# Antibody Fv variants against an Alistipes helix-turn-helix protein

The target was a DNA-binding helix-turn-helix protein from Alistipes.

Target sequence: MSVLTLRKRIIYDTHGANIYINICTTKIFIEKVKMTISYQEEIKFISNKIRELRKEKQMTVQELAYRCDMERSNMSRIESGRTNLTVKTMCIICNALNVNLRDIIR

Starting Fv, with each chain numbered sequentially: VH: QVQLVQSGAEVKKPGASVKVSCKASGYTFTDNIMHWVRQAPGQGLEWMGRINLIAEIIKYAPRLQDRVTMTRDTSTSTVYMELSSLRSEDTAVYYCARDELTHQKLDYWGQGTTVTVSS VL: DVVMTQSPLSLPVTLGQPASISCKSSQSLLDDDGRNYLNWFQQRPGQSPRRLIYEASNRASGVPDRFSGSGSGTDFTLKISRVEAEDVGVYYCMQSLHDRLTFGQGTRLEIK

The two are predicted to dock like this:
Amino acid sequence: MSVLTLRKRIIYDTHGANIYINICTTKIFIEKVKMTISYQEEIKFISNKIRELRKEKQMTVQELAYRCDMERSNMSRIESGRTNLTVKTMCIICNALNVNLRDIIR
Amino acid sequence: QVQLVQSGAEVKKPGASVKVSCKASGYTFTDNIMHWVRQAPGQGLEWMGRINLIAEIIKYAPRLQDRVTMTRDTSTSTVYMELSSLRSEDTAVYYCARDELTHQKLDYWGQGTTVTVSS
Amino acid sequence: DVVMTQSPLSLPVTLGQPASISCKSSQSLLDDDGRNYLNWFQQRPGQSPRRLIYEASNRASGVPDRFSGSGSGTDFTLKISRVEAEDVGVYYCMQSLHDRLTFGQGTRLEIK
């Protein structure tokens, strides 16, 4: 009974045994995580960030909407993540908050 | 005290233009919105548009947008409304009215400017 | 545009009696802040409109407490508990939730 009969078994021992014995687990694919951007998650992040920055500056939703020249209901939908944003709209909001666009995107 | 003082009455012929002024006092002019509203004789109130003095954006009622121009002069705290290509149906009293920042409502009105368009 | 519909359009009232004016909007004026963006204005003969009520039920400064507003969503009411001679004029509701401000047709209050 020798180590050679263990081609399909766990390799022993304190030697590290590592020679060219095929360990099927070494071919386990570490699943490559693809970078996928979820627009739903990004809308949620942006919306939360706008709300946080507005509150930090002690503005009401009504005041921020006014400074963006938009309806309060539109601003409310934006902050709750219920509507998509254009880059133009994000810039308008950032200017009204006096923040950088980078401050509201991931 | 908030006060909106408008220019005096005007009589115009069809096809002419009229420019009505509204001078504001008693508040920070550039932190507000100014609306224009008109009222034909015996009729209700018609919104014409507004100038957002903070955002520096102007919006007009669609029915009037090709004939109305709104401007401002910050040095005199004055807004202007100009209506071109006048018709007899433009005979009305023209009001400026302020929109308060926190509530967006017409809390103060000018005294009105009567514009009469007659041939 | 939000359509504002007032009733009645003509309201003759006996001095000292109550008056009630209805305003209905084609869209809800209740926003997610819990506020109703409905306003009432009084226009006395020959004068500019004067704000009476904002946010459906709040009296503007200097407005007598005989004026009260109520309602929510699409249905609103202005009440005058005891009509006085100085109350003669036209009353307008106006929505301020949506960008293009729109007015009701007006209700002419008269003393009979």

Every structure here was computed, and every verdict on binding came from a prediction rather than a measurement.

## 1. Light Leu97 to tyrosine

Tyrosine in place of light Leu97 gave a poorer predicted binder than the starting Fv, which served as the template. The leucine, in CDR-L3, had only grazed target Glu71. The mutant could not be placed reliably on the target, so its contacts offered no explanation.

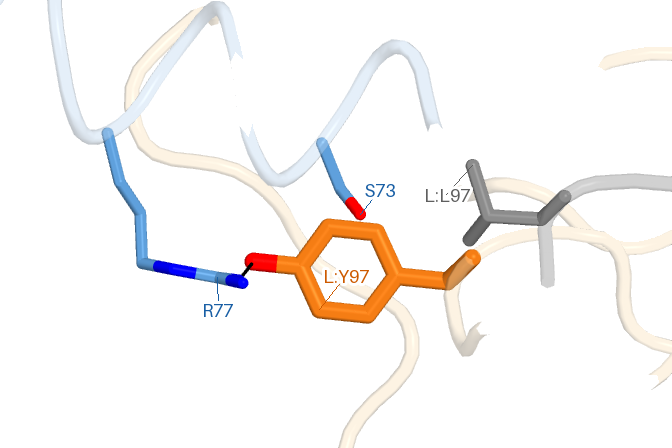
Tyrosine in place of light Leu97 near target Ser73 and Arg77, with the old side chain gray, the new one orange and target residues blue. Here and below, any dashes link polar atoms that lie close in one sampled model; a bond that most other predictions lack is treated as absent in the text.

## 2. Light Tyr37 to phenylalanine

Phenylalanine in place of light Tyr37 was expected to reduce affinity sharply. This CDR-L1 tyrosine had made glancing contact with target Gln62 and Arg72, and the mutant had no convincing pose. Since only the hydroxyl was removed, that group probably mattered more than its modest contacts suggested.

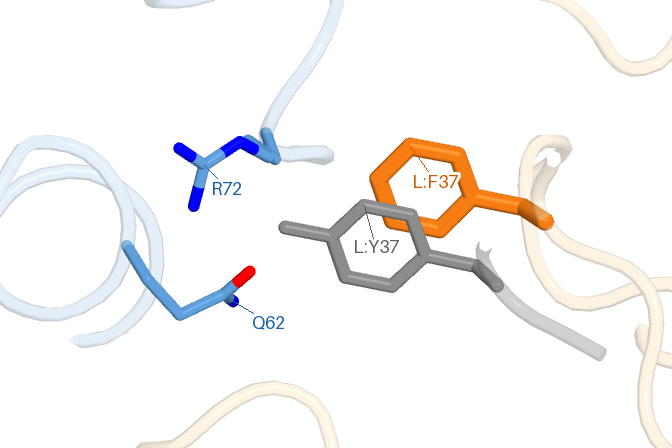
Phenylalanine in place of light Tyr37, with target Gln62 and Arg72.

## 3. Heavy Arg50 to methionine

Methionine in place of heavy Arg50 was predicted to be very harmful. The arginine had formed a salt bridge from CDR-H2 to target Asp69. Methionine is long but uncharged, and losing that pairing may explain why no dependable complex emerged.

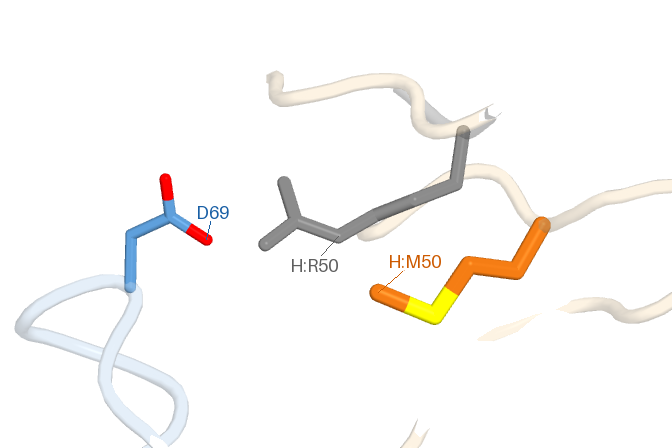
Methionine in place of heavy Arg50, with target Asp69.

## 4. Light Asp32 to tyrosine

With tyrosine in place of light Asp32, the Fv was far inferior by the score. The CDR-L1 aspartate had made salt bridges to target Arg72 and Arg82 and a hydrogen bond to target Ser76. The mutant's pose was uncertain, but a bulky ring may have been hard to accommodate here, quite apart from any lost contacts.

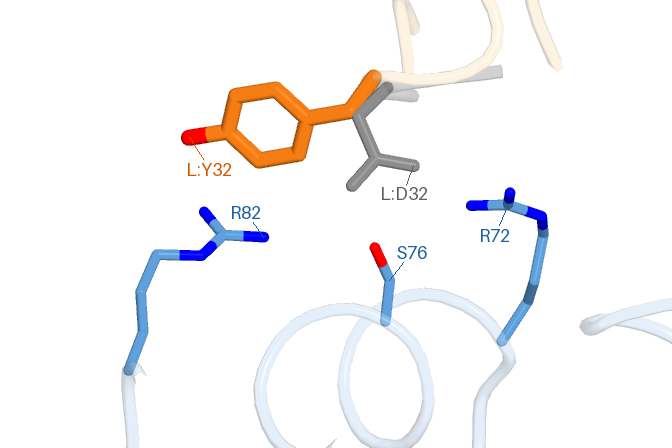
Tyrosine in place of light Asp32, laid onto the template's pose, with target Arg72, Ser76 and Arg82.

## 5. Heavy Arg50 to threonine

Threonine in place of heavy Arg50 made a much poorer predicted binder. Short and neutral, it could not reproduce the salt bridge to target Asp69, and the docking was again unresolved. Together with methionine, it pointed to a need for positive charge.

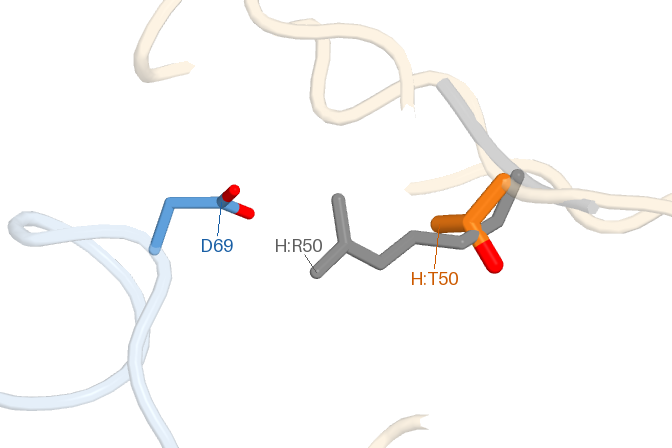
Threonine in place of heavy Arg50, laid onto the template's pose, with target Asp69.

## 6. Light His98 to tyrosine

Tyrosine in place of light His98 was expected to reduce affinity. The CDR-L3 histidine had only brushed target Glu71, and without a trustworthy pose for the mutant, the cause stayed unclear. The starting Fv remained the template.

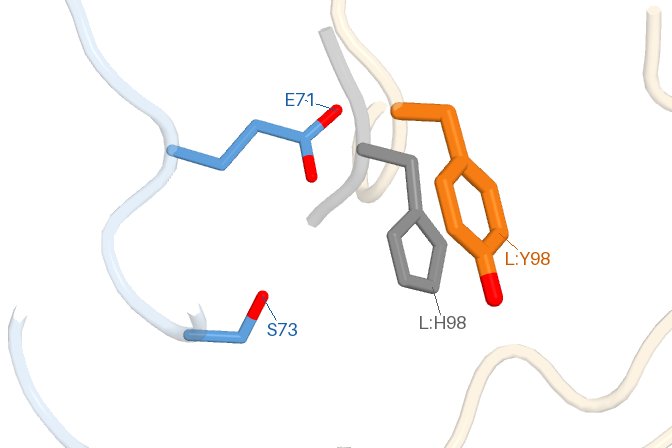
Tyrosine in place of light His98, with target Glu71 and Ser73.

## 7. Light Asp99 to leucine

Leucine in place of light Asp99 was expected to enhance affinity, and this mutant became the template. The CDR-L3 aspartate had rested against target Glu71, acid beside acid, while hydrogen-bonding to it through the backbone. Leucine kept that bond and packing and also reached target Tyr66 and Met70, although light Asp32 lost its hydrogen bond to target Ser76. The replacement probably relieved charge repulsion while adding nonpolar contact.

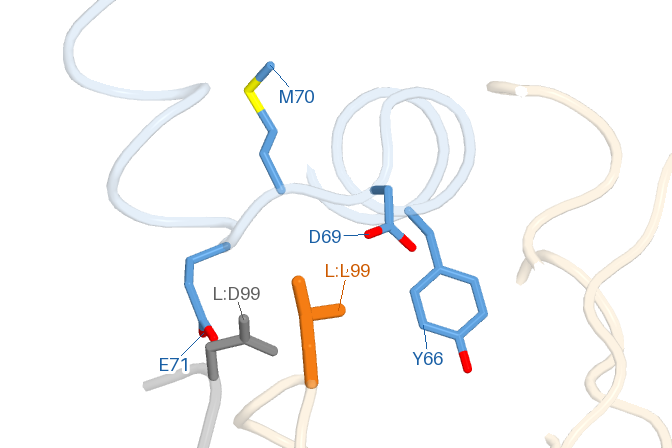
Leucine in place of light Asp99, with target Tyr66, Asp69, Met70 and Glu71.

## 8. Heavy Glu100 to aspartate

Aspartate in place of heavy Glu100 was predicted to be harmless but no improvement, so it was not kept. The CDR-H3 glutamate had skimmed target Tyr66, whereas the shorter acid made no consistent contact. Neighbouring heavy Asp99 also lost its hydrogen bond and packing with that tyrosine, apparently at little cost.

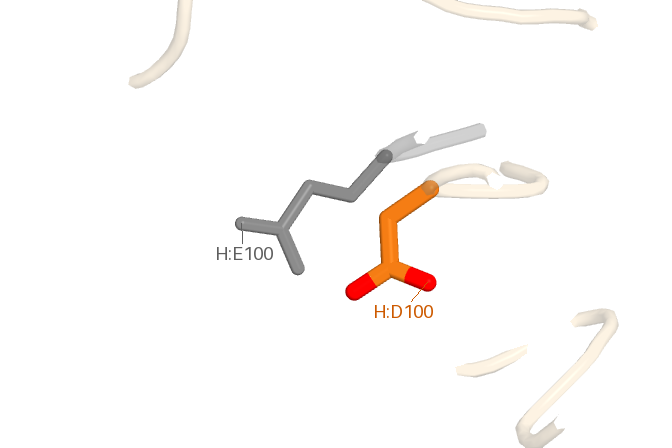
Aspartate in place of heavy Glu100, with no target residue near enough to draw.

## 9. Light Leu99 to isoleucine

Isoleucine in place of light Leu99 was about level by the score, and leucine stayed. Isoleucine retained the packing against target Met70 and Glu71 and the backbone bond to the latter, but no longer reached target Tyr66. Heavy-chain contacts shifted both ways: for example, heavy Ile54 gained packing against target Tyr66, while heavy Asp31 lost a salt bridge to target Arg67. Either aliphatic shape seemed to serve.

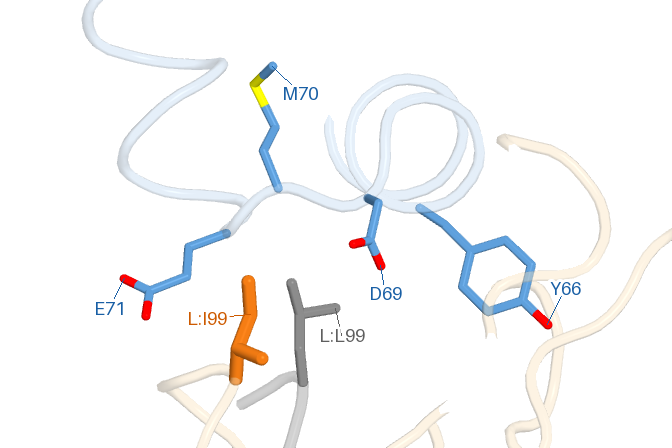
Isoleucine in place of light Leu99, with target Tyr66, Asp69, Met70 and Glu71.

## 10. Heavy Arg50 to tyrosine

Tyrosine in place of heavy Arg50 was expected to reduce affinity greatly. It lay against target Asp69 and hydrogen-bonded to it, but the salt bridge was gone, and heavy Ala55 lost contact with target Cys68. A neutral hydrogen bond appeared to be no substitute for the charge pair.

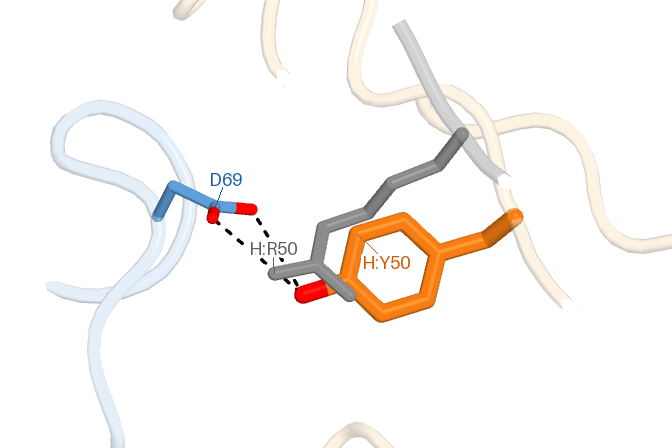
Tyrosine in place of heavy Arg50, with target Asp69.

## 11. Heavy Lys59 to arginine and Thr102 to serine

Arginine in place of heavy Lys59, together with serine in place of heavy Thr102, produced a better predicted binder, and both entered the template. In CDR-H2, arginine only grazed target Asp69, as lysine had. In CDR-H3, threonine had brushed target Gln62 and Glu63, while serine found no lasting partner. Target Tyr66 lost its hydrogen bond with heavy Asp99 and its packing with heavy Lys105. These contacts did not explain the gain, and neither replacement could be credited alone.

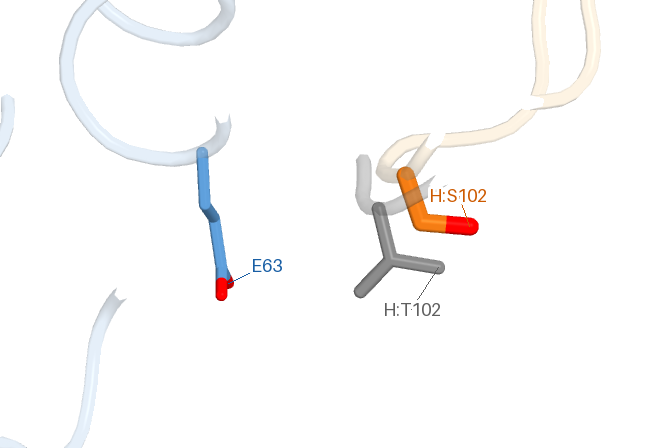
Serine in place of heavy Thr102, with target Glu63.

## 12. Light Asp33 to isoleucine

Isoleucine in place of light Asp33 was predicted to be harmful. This CDR-L1 aspartate had packed against target Arg72 and formed a salt bridge with it, whereas isoleucine held no stable contact. A new salt bridge between heavy Arg59 and target Asp69 apparently did not compensate.

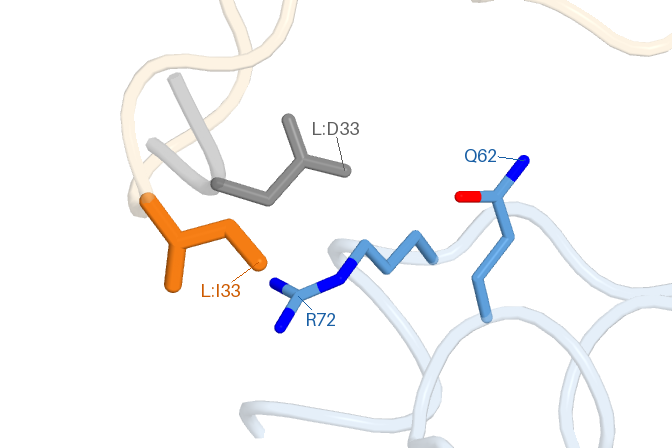
Isoleucine in place of light Asp33, with target Gln62 and Arg72.

## 13. Heavy Asp31 to tyrosine and light Leu97 to aspartate

The mutant with tyrosine in place of heavy Asp31 and aspartate in place of light Leu97 was inferior by the score. The CDR-H1 replacement gave up a marginal contact with target Tyr66. Light Asp97 formed a salt bridge to target Arg72, but light Asp31 and Asp32 lost theirs, and light His98 lost a hydrogen bond to target Glu71. Despite gains elsewhere, including light Tyr37 against target Arg72, the new acid may simply have displaced existing partners. The effects of the paired replacements could not be separated.

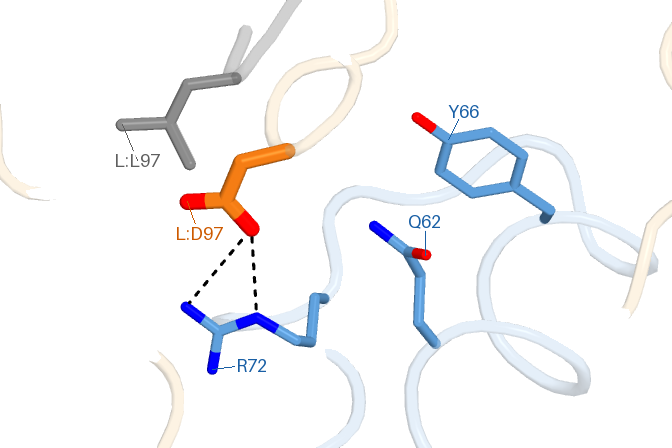
Aspartate in place of light Leu97, with target Gln62, Tyr66 and Arg72.

## 14. Light Asp33 to glutamine

Glutamine in place of light Asp33 yielded a poorer predicted binder. The salt bridge and packing with target Arg72 disappeared, though heavy Lys105 regained contact with target Tyr66. Since a polar amide fell short just as isoleucine had, the negative charge probably mattered here.

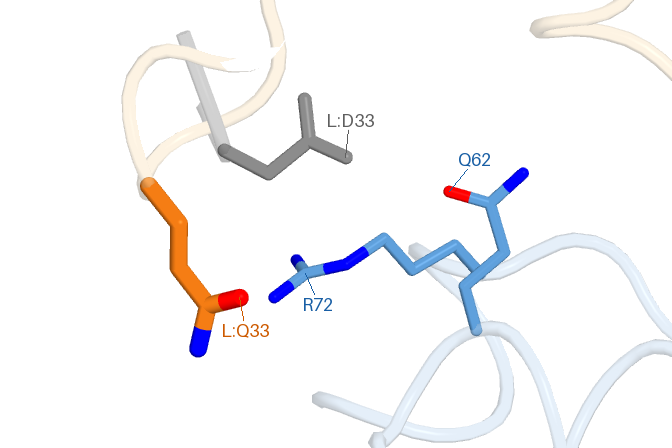
Glutamine in place of light Asp33, with target Gln62 and Arg72.

## 15. Light Asp32 to glycine

Glycine in place of light Asp32 was predicted to be helpful and was carried forward. The salt bridge to target Arg72 gave way to a faint contact, while heavy Asp99 recovered its hydrogen bond to target Tyr66. The charge here was therefore dispensable in this template. Glycine may have let CDR-L1 settle more comfortably, where tyrosine may have crowded it.

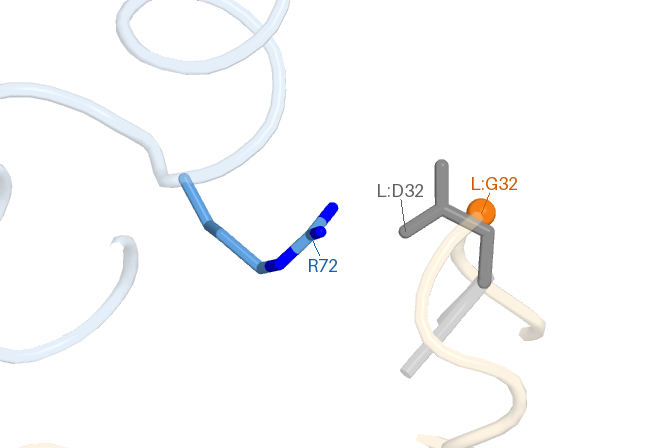
Glycine in place of light Asp32, with target Arg72.

## The resulting Fv and the target's preferences

Mutant 15 was the best overall and a far better predicted binder than the start. It carried heavy Arg59 and Ser102 with light Gly32 and Leu99.

Final Fv: VH: QVQLVQSGAEVKKPGASVKVSCKASGYTFTDNIMHWVRQAPGQGLEWMGRINLIAEIIRYAPRLQDRVTMTRDTSTSTVYMELSSLRSEDTAVYYCARDELSHQKLDYWGQGTTVTVSS VL: DVVMTQSPLSLPVTLGQPASISCKSSQSLLDGDGRNYLNWFQQRPGQSPRRLIYEASNRASGVPDRFSGSGSGTDFTLKISRVEAEDVGVYYCMQSLHLRLTFGQGTRLEIK

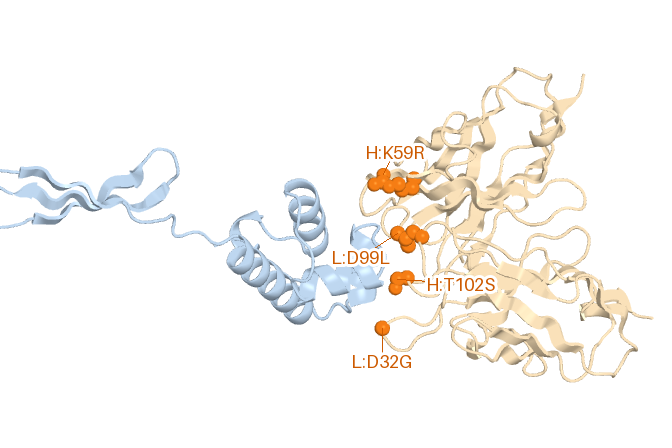
The whole final complex, with the target pale blue, the binder pale orange and side chains that differ from the start as orange spheres.

In this confidently modelled complex, heavy Asn32, Ile33, Asn52, Ile54, Asp99 and Ser102 gathered around target Tyr66, while heavy Arg50, Asn52 and Ile57 held target Asp69. Light Asp31 and Asp33 paired with target Arg72. Light Tyr37 and His98 hydrogen-bonded to target Gln62 and Glu71 respectively, which may explain their sensitivity to replacement.

The predictions favored specific charge pairs: arginine at heavy 50 facing target Asp69, and aspartate at light 33 facing target Arg72. They also favored leucine or isoleucine at light 99 against target Met70 and Glu71, tyrosine with its hydroxyl at light 37, and glycine at light 32. Heavy Arg59 and Ser102 were supported only as a pair. They disfavored neutral side chains at heavy 50 or light 33, aspartate at light 99, and tyrosine at light 32, 97 or 98.